# Nanobody edits against a putative pterin-4-alpha-carbinolamine dehydratase

Target, a putative pterin-4-alpha-carbinolamine dehydratase from Pseudomonadota: MDLILKTCEPCKGDISPLTRAEAQNYINKTPMWTLSEGSNRIRREFKFVDYISALKFVNHVGNLSEAEGHHPEITFGWGYVNIEIFTHKINGLHENDFILASKINKVYS

Starting nanobody, numbered sequentially along the chain: DVQLQASGGGSVQAGGSLRLSCVASQNIDPFSVVGWYRQVPGSQRERVALIFLNVASYAGSVEGRFTISRDNAKNSIYLQMNNLKPEDSAVYYCRALFFGSYWGQGTQVTVSS

The two are predicted to dock like this:
């Protein structure tokens, strides 16, 4: 099933994070996102022409993240937004991270 | 403040259908995330379905059975619930999120076996 058609589910805290192989399969479904060196975070940089367009994007991502109940780390400035996603309860990656990433890509496009 | 009014709940036998409606007091921004949530006593509210940028998404437990829709001209959000199961019994809430969270009053759905 396409990730964008799913909602983030509450994560059970006693499950293991996705393995490197599992995460690699998921990352192929979320263009332009990259795995961290430890395969425990996903990241993407988004480019904009100015500060106000970056700020608008941040706010739309914020609305989406709050609705999904899954929250990224966001850093932004003039012309850019950096987003990092992981699942705090398991200190690693979960399907939810990729579901959110796929929807964030939709905000950008 | 946006006020949301949910309706359409009721009692139905398993396998039956219900359609929930949620009317907003004013226009809902196109970048709002709108959706339906449900809660059984003693549990947290769970996400059932969302619409964001004209893309509908569903919890796995309702996928293929429920359809969320939005009619911007009527400031309305709908949930068509087909093939209802007893585990779908809950209070259902609509939500609109845009720089703040606005919740409708709940509407009870009861599915008997």
């Amino acid at each position: 099933m396409d990730l964008i058609l799913k909602t983030c589910e509450p994560c059970k805290g006693d499950i293991s994070p996705l393995t490197r192989a599992e995460a690699q399969n998921y990352i192929n479904k979320t263009p332009m996102w990259t795995l961290s060196e430890g395969s425990n975070r996903i990241r993407r940089e988004f480019k904009f022409v100015d500060y106000i367009s970056a700020l608008k994007f941040v706010n739309h991502v914020g609305n989406l993240s709050e609705a999904e109940g899954h929250h990224p780390e966001i850093t932004f400035g003039w012309g850019y937004v950096n987003i990092e996603i992981f699942t705090h309860k398991i200190n690693g990656l979960h399907e939810n991270d990729f579901i959110l990433a796929s929807k964030i890509n939709k905000v950008y496009s | 403040d946006v006020q949301l009014q949910a309706s359409g709940g009721g009692s139905v036998q398993a396998g039956g259908s219900l359609r929930l409606s949620c009317v907003a007091s004013q226009n809902i921004d196109p970048f709002s995330v709108v959706g339906w949530y449900r809660q059984v006593p003693g549990s947290q509210r769970e996400r059932v379905a969302l619409i964001f940028l004209n893309v509908a998404s569903y919890a796995g437990s309702v996928e293929g059975r429920f359809t969320i829709s939005r009619d911007n001209a009527k400031n309305s959000i709908y949930l068509q619930m087909n093939n209802l199961k007893p585990e779908d019994s809950a209070v259902y809430y609509c939500r609109a999120l845009f720089f703040g969270s606005y919740w409708g009053q709940g509407t009870q759905v009861t599915v008997s076996s």

Every structure and outcome here was computed, and none was measured.

## 1. L50A

Given L50A, the model expected diminished binding. In CDR2 of the template, Leu50 lay against the target's Thr7 and Glu68. The candidate could not be placed reliably, perhaps because alanine was too short to fill that space.

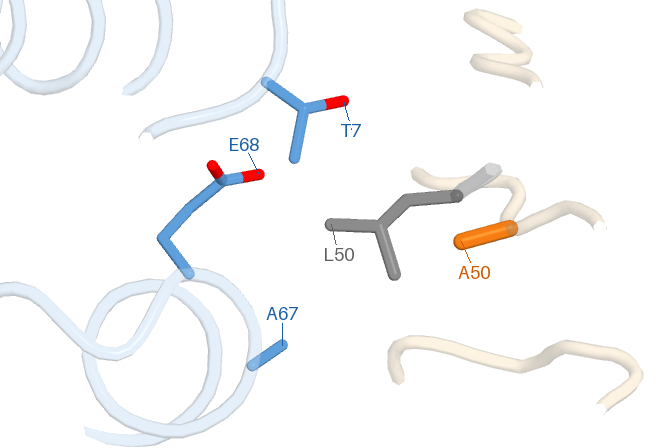
L50A near the target's Thr7, Ala67 and Glu68, with the old side chain gray, the new one orange and target residues blue. Here and below, any dashes link polar atoms that lie close in one sampled model; the text goes by what most predictions agree on, which may be fewer bonds.

## 2. S57F

Set against the template, the S57F candidate was predicted to bind less well. Ser57 in CDR2 touched the target's Leu5 and Lys6 and hydrogen-bonded to its Lys103. Phenylalanine adds bulk and has no hydroxyl for that bond, which may explain why its complex was uncertain.

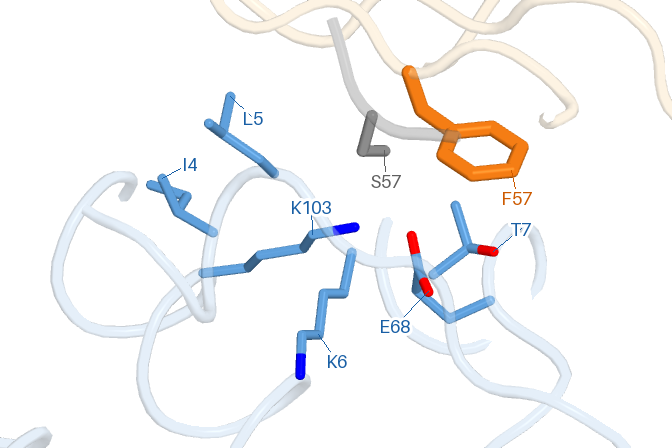
S57F near the target's Leu5, Lys6 and Lys103.

## 3. V33R

Applied to the template, V33R strongly disfavored predicted binding. Val33 in CDR1 rested on the target's helical Ala67. No dependable arrangement emerged with arginine, whose long, charged side chain probably suited this small nonpolar contact poorly.

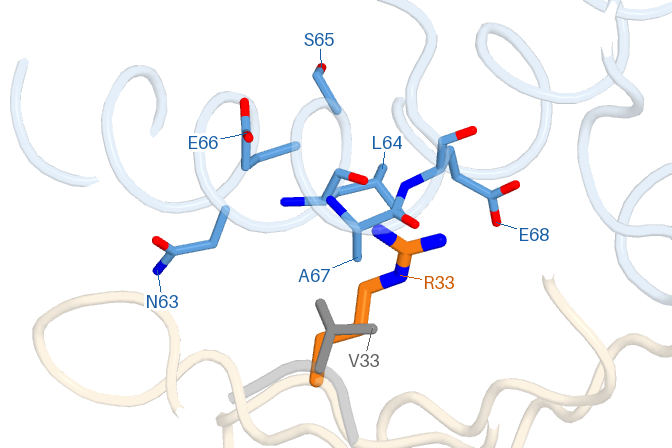
V33R laid onto the earlier design's pose, near the target's Leu64, Ala67 and Glu68.

## 4. L50Y

For this binder, L50Y hindered modelled binding and left the docking in doubt. With both alanine and tyrosine faring worse, the space beside the target's Thr7 and Glu68 seemed to call for leucine's intermediate size.

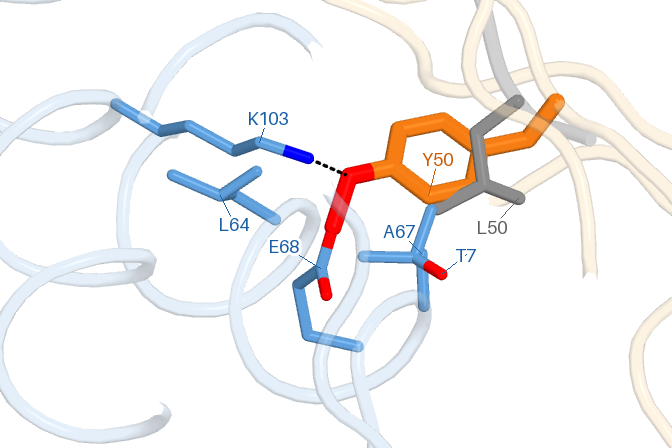
L50Y near the target's Thr7, Ala67 and Glu68.

## 5. R95H

With R95H, the predicted complex seemed much more loosely bound. Arg95 in CDR3 only grazed the target's Glu66 and Ala67, too little contact to explain the drop. Histidine gave no trustworthy structure, and the loss of a positive charge near the glutamate may have mattered.

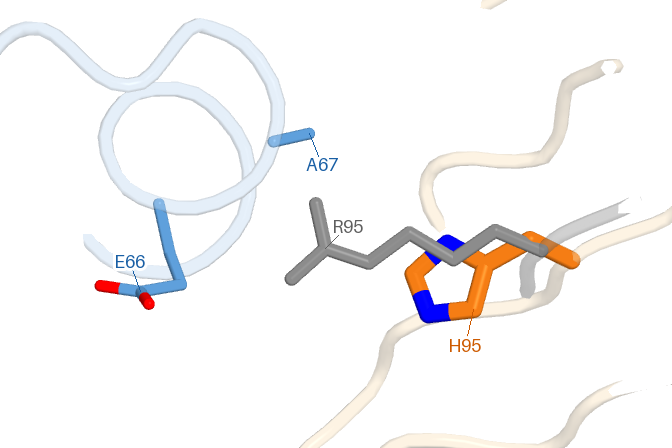
R95H near the target's Glu66 and Ala67.

## 6. F98N

Given F98N, the model expected improved binding. Phe98 in CDR3 had merely brushed the target's Asn63, whereas asparagine hydrogen-bonded to it, plausibly a better match for a polar amide. The binder's Leu50 also gained contact with the target's Ala67. This candidate became the template.

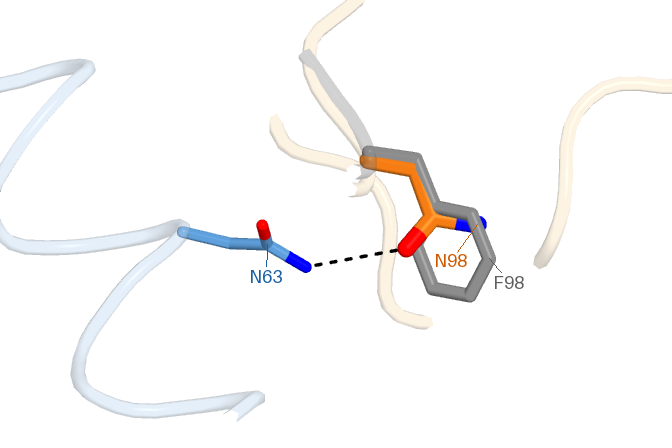
F98N beside the target's Asn63.

## 7. F99N

Compared with the template, the F99N candidate showed superior predicted binding. Phe99 in CDR3 had leaned on the target's Asn59 and hydrogen-bonded through its backbone to the target's Asn63. Asparagine gave up the Asn59 contact, kept the backbone bond and added a side-chain bond to Asn63, apparently a worthwhile trade. The edit was carried forward.

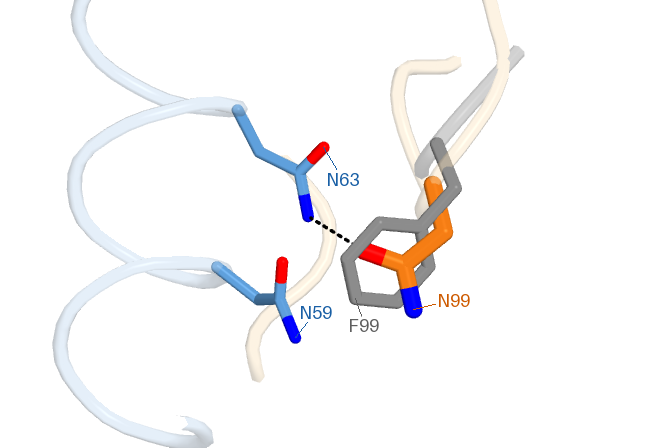
F99N near the target's Asn59 and Asn63.

## 8. D29S

Applied to the template, D29S was binding-neutral in the prediction. Neither residue at this CDR1 position made lasting contact with the target, so Asp29 stayed.

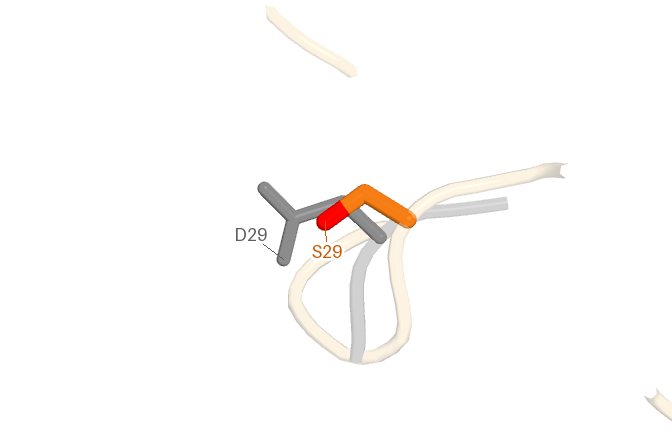
D29S, with no target residue close enough to be drawn.

## 9. A59F

For this binder, A59F greatly hindered predicted binding. Ala59 in CDR2 hydrogen-bonded through its backbone to the target's Thr7. The candidate's placement was unreliable, possibly because a large ring kept the two chains from approaching so closely.

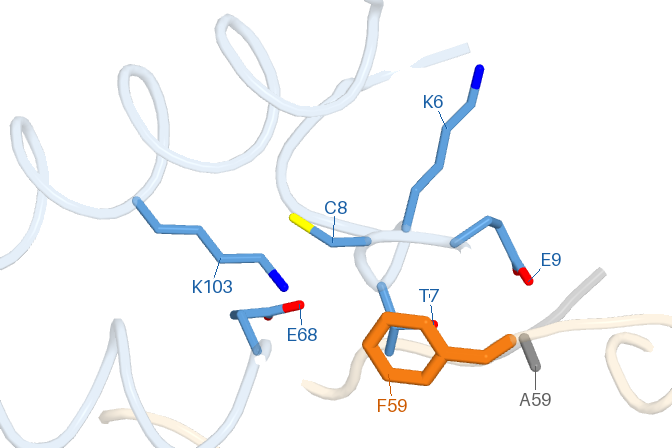
A59F laid onto the earlier design's pose, near the target's Thr7, Cys8 and Glu9.

## 10. V55L

With V55L, the modelled complex seemed far more loosely bound. Leucine kept this CDR2 position's contact with the target's Ile4 and also reached its Lys106. However, the binder's Ser57 lost a hydrogen bond to the Ile4 backbone that it had formed in the template. The longer side chain may have nudged CDR2 out of alignment.

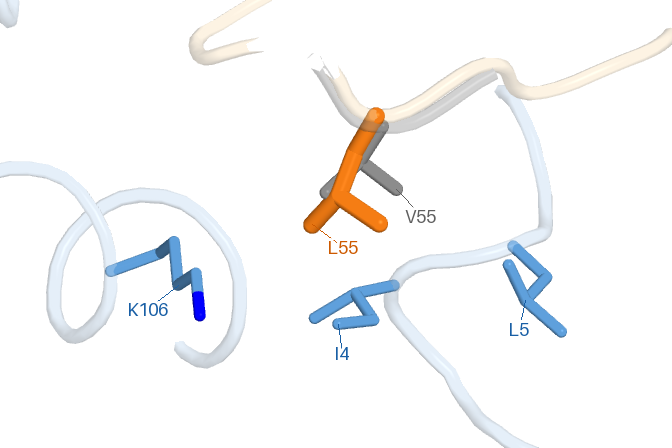
V55L near the target's Ile4, Leu5 and Lys106.

## 11. S57Y

Given S57Y, the model expected sharply diminished binding. Tyrosine kept the bond to the target's Ile4 backbone and spread across its Leu5, Lys6, Thr7 and Lys103, but lost the hydrogen bond to Lys103.

Elsewhere, the binder's Asn99 gained contact with the target's Asn59, while Val33 left the target's Leu64. Framework residues Tyr37 and Arg47 lost their bonds to the target backbone at Ala67 and Glu68, respectively. As with phenylalanine, the ring was probably too bulky for the position.

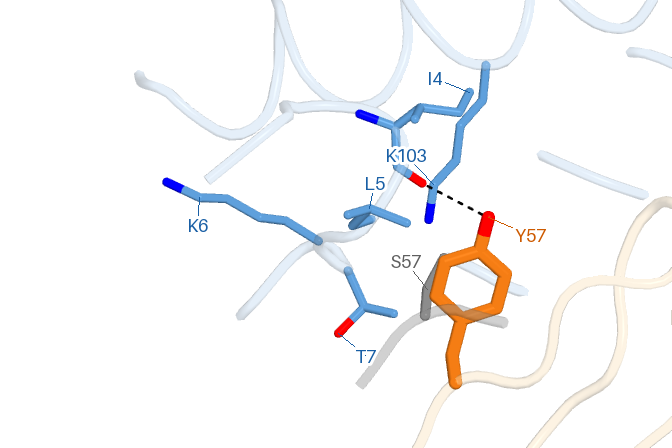
S57Y near the target's Ile4, Leu5, Lys6, Thr7 and Lys103.

## 12. R95Y

Set against the template, the R95Y candidate was far inferior in predicted binding. By now the binder's Arg95 formed a salt bridge with the target's Glu66. Neutral tyrosine could not reproduce it, and no convincing complex emerged.

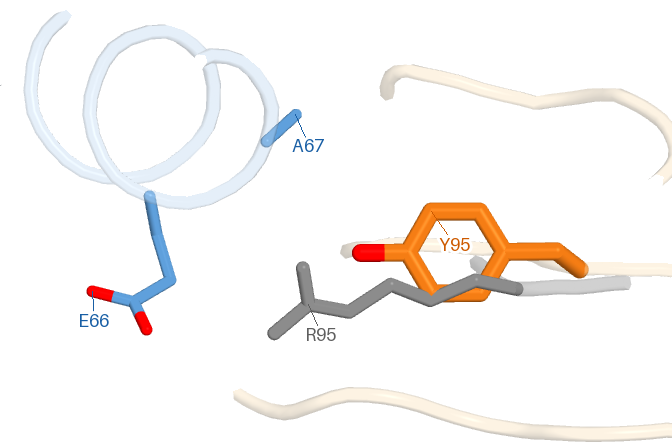
R95Y near the target's Glu66 and Ala67.

## 13. R95D

Applied to the template, R95D heavily disfavored modelled binding and left the structure uncertain. Aspartate would bring a like charge toward the target's Glu66. Histidine and tyrosine had also fared badly, so losing arginine's reach and charge was the likelier common cause.

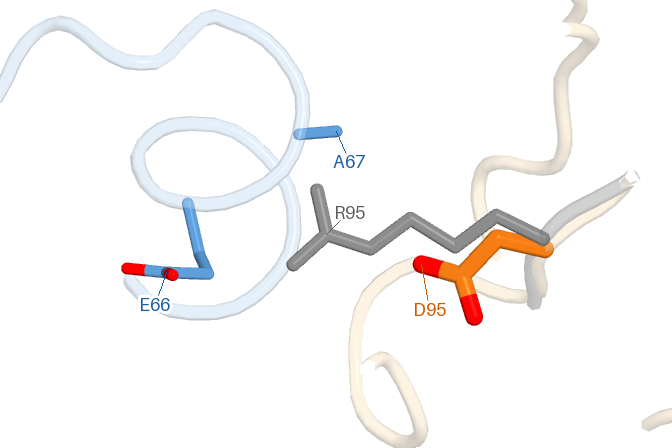
R95D laid onto the earlier design's pose, near the target's Glu66 and Ala67.

## 14. A56N

For this binder, A56N helped predicted binding. Both alanine and asparagine at this CDR2 position only skimmed the target's Leu5, so the contacts did not explain the gain. The candidate became the template.

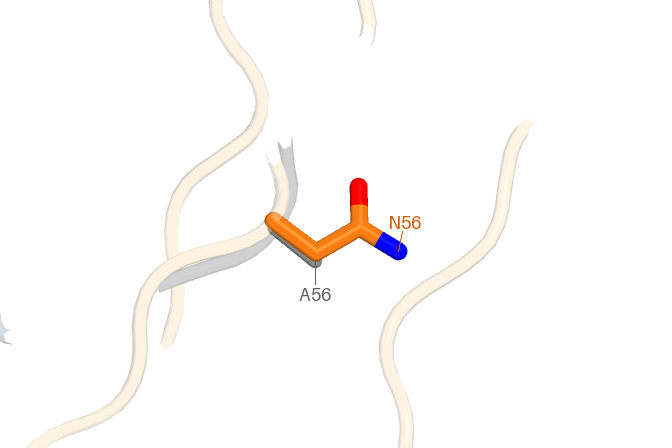
A56N, with no target residue close enough to be drawn.

## 15. N56W and A59H

With N56W and A59H, the predicted complex seemed more loosely bound. Trp56, like asparagine, hardly met the target's Leu5. His59 touched the target's Glu9 but lost the backbone bond to its Thr7, and the binder's Gly60 lost its own backbone bond to Glu9. This echoed the trouble with a ring in A59F, although the two edits could not be separated.

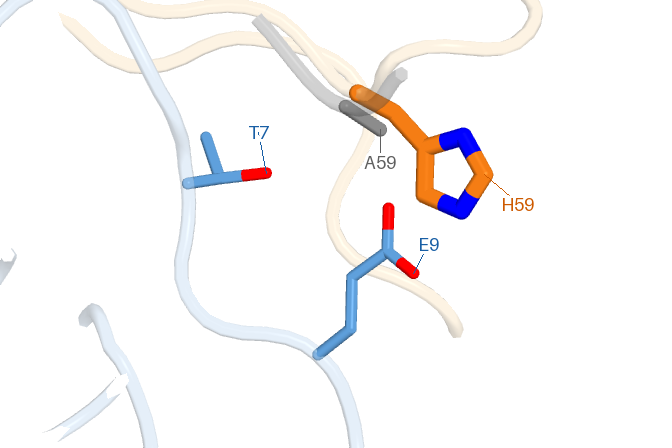
A59H near the target's Thr7 and Glu9.

## 16. N56R and S57T

Given N56R and S57T, the model expected greatly diminished binding. Arg56 made no persistent contact. Thr57 touched the target's Leu5 and Thr7 but lacked serine's Lys6 contact and its bonds to Ile4 and Lys103.

The binder's Tyr37 also lost its bond to the target's Ala67, and Arg47 stopped resting on the target's Thr7 and Glu68, though Asn99 gained contact with the target's Asn59. Even threonine's extra methyl may have been too much, but neither edit was tested alone.

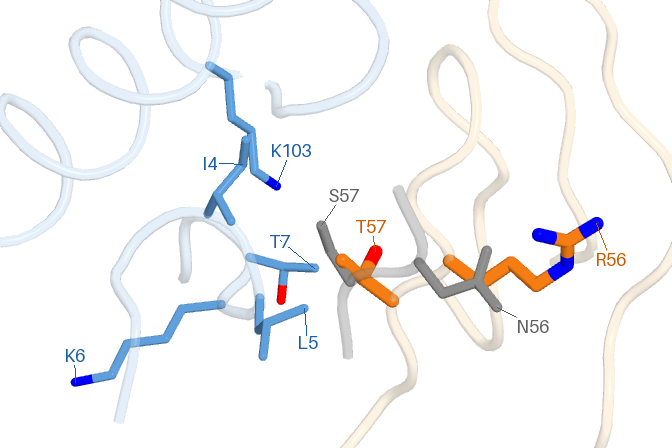
S57T and N56R near the target's Ile4, Leu5, Lys6, Thr7 and Lys103.

## 17. F52I

Measured against the template only by computation, the F52I candidate bound far less well. Phe52 in CDR2 covered the target's Ile4, Leu64, Lys103 and Lys106. Isoleucine yielded no reliable docking, perhaps because a shorter, branched side chain could not span that patch.

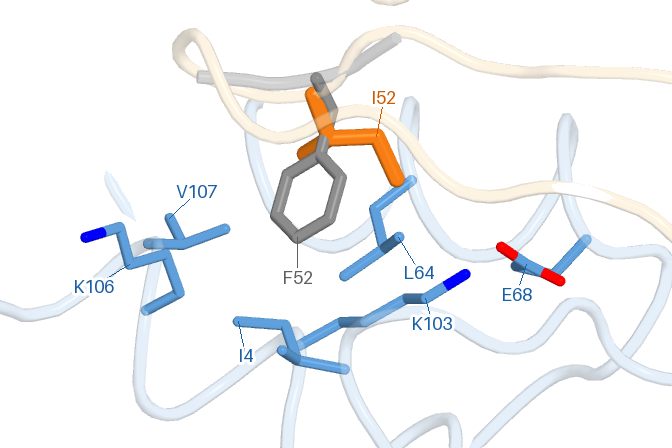
F52I near the target's Ile4, Leu64, Lys103 and Lys106.

## 18. S32D and L97I

Applied together to the template, S32D and L97I favored predicted binding. Ser32 in CDR1 had made no stable contact, whereas aspartate nestled against the target's His60 and Asn63 and hydrogen-bonded to both. In CDR3, Ile97 kept leucine's contacts with the target's Glu66 and Ala67 and added Asn63.

The binder's Phe31 left the target's His60, and Phe52 left its Lys106. The new contacts apparently outweighed these losses, though neither edit could be credited alone. Both were carried forward.

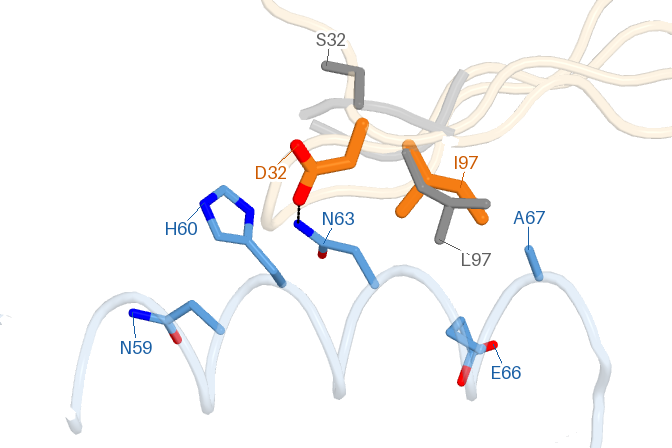
L97I and S32D near the target's His60, Asn63, Glu66 and Ala67.

## 19. F52M and Y58F

For this binder, F52M with Y58F was predicted to be binding-neutral. Met52 kept contact with the target's Leu64 and traded its Val107 for Lys103 and Lys106, suggesting that a long, flexible side chain could serve where isoleucine had not. Phe58 in CDR2 preserved tyrosine's backbone pairing with the target's Leu5 and Thr7, which does not involve the hydroxyl. The template was retained.

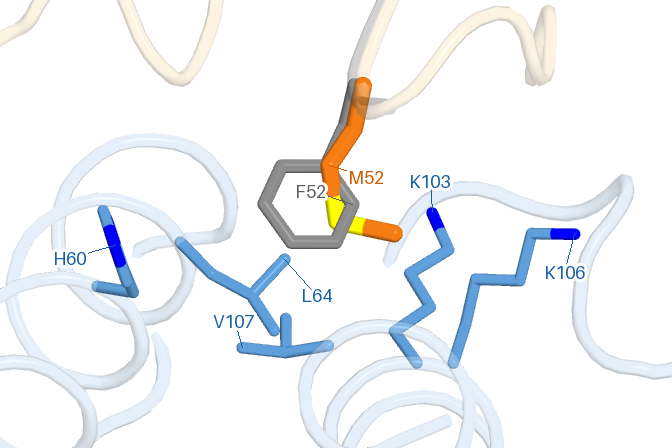
F52M near the target's Leu64, Lys103, Lys106 and Val107.

## The final design and what the target wants

The best design was candidate 18, carrying S32D, A56N, L97I, F98N and F99N. It was predicted to bind far better than the start, with a confidently modelled interface.

Final sequence: DVQLQASGGGSVQAGGSLRLSCVASQNIDPFDVVGWYRQVPGSQRERVALIFLNVNSYAGSVEGRFTISRDNAKNSIYLQMNNLKPEDSAVYYCRAINNGSYWGQGTQVTVSS

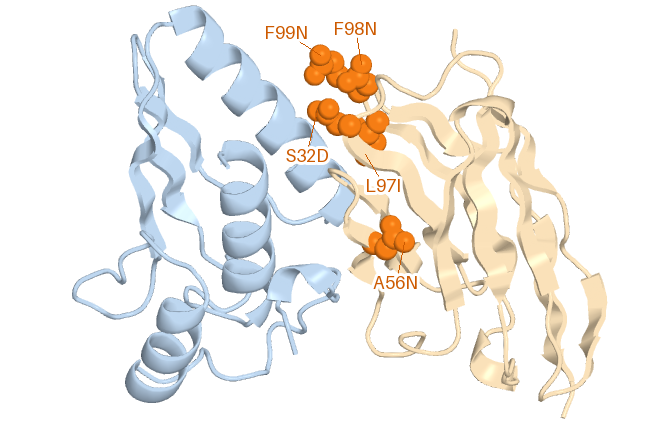
The final complex, with the target pale blue, the binder pale orange and side chains that differ from the start as orange spheres.

The predictions favored a close fit between binder positions 57 to 60 and the target's stretch from Ile4 to Glu9, held largely by hydrogen bonds involving backbone atoms. That meant serine at 57, alanine at 59 and valine at neighboring 55, since every candidate that enlarged one of them fared worse.

Nonpolar contacts favored the binder's Val33 and Ile97 over the target's Ala67, Leu50 beside its Thr7 and Glu68, and phenylalanine or possibly methionine at 52 over its Leu64. The binder's Tyr37 and Arg47 bonded to the target backbone and were never edited.

Around the target's His60 and Asn63, the predictions favored small polar side chains: Asp32, Asn98 and Asn99, although Asn98's bond was not among the final contacts. The target's Glu66 called for Arg95, and Asn56 helped for unexplained reasons. The changes to avoid were rings at 57 or 59, arginine at 33, alanine or tyrosine at 50, isoleucine at 52 and the loss of arginine at 95.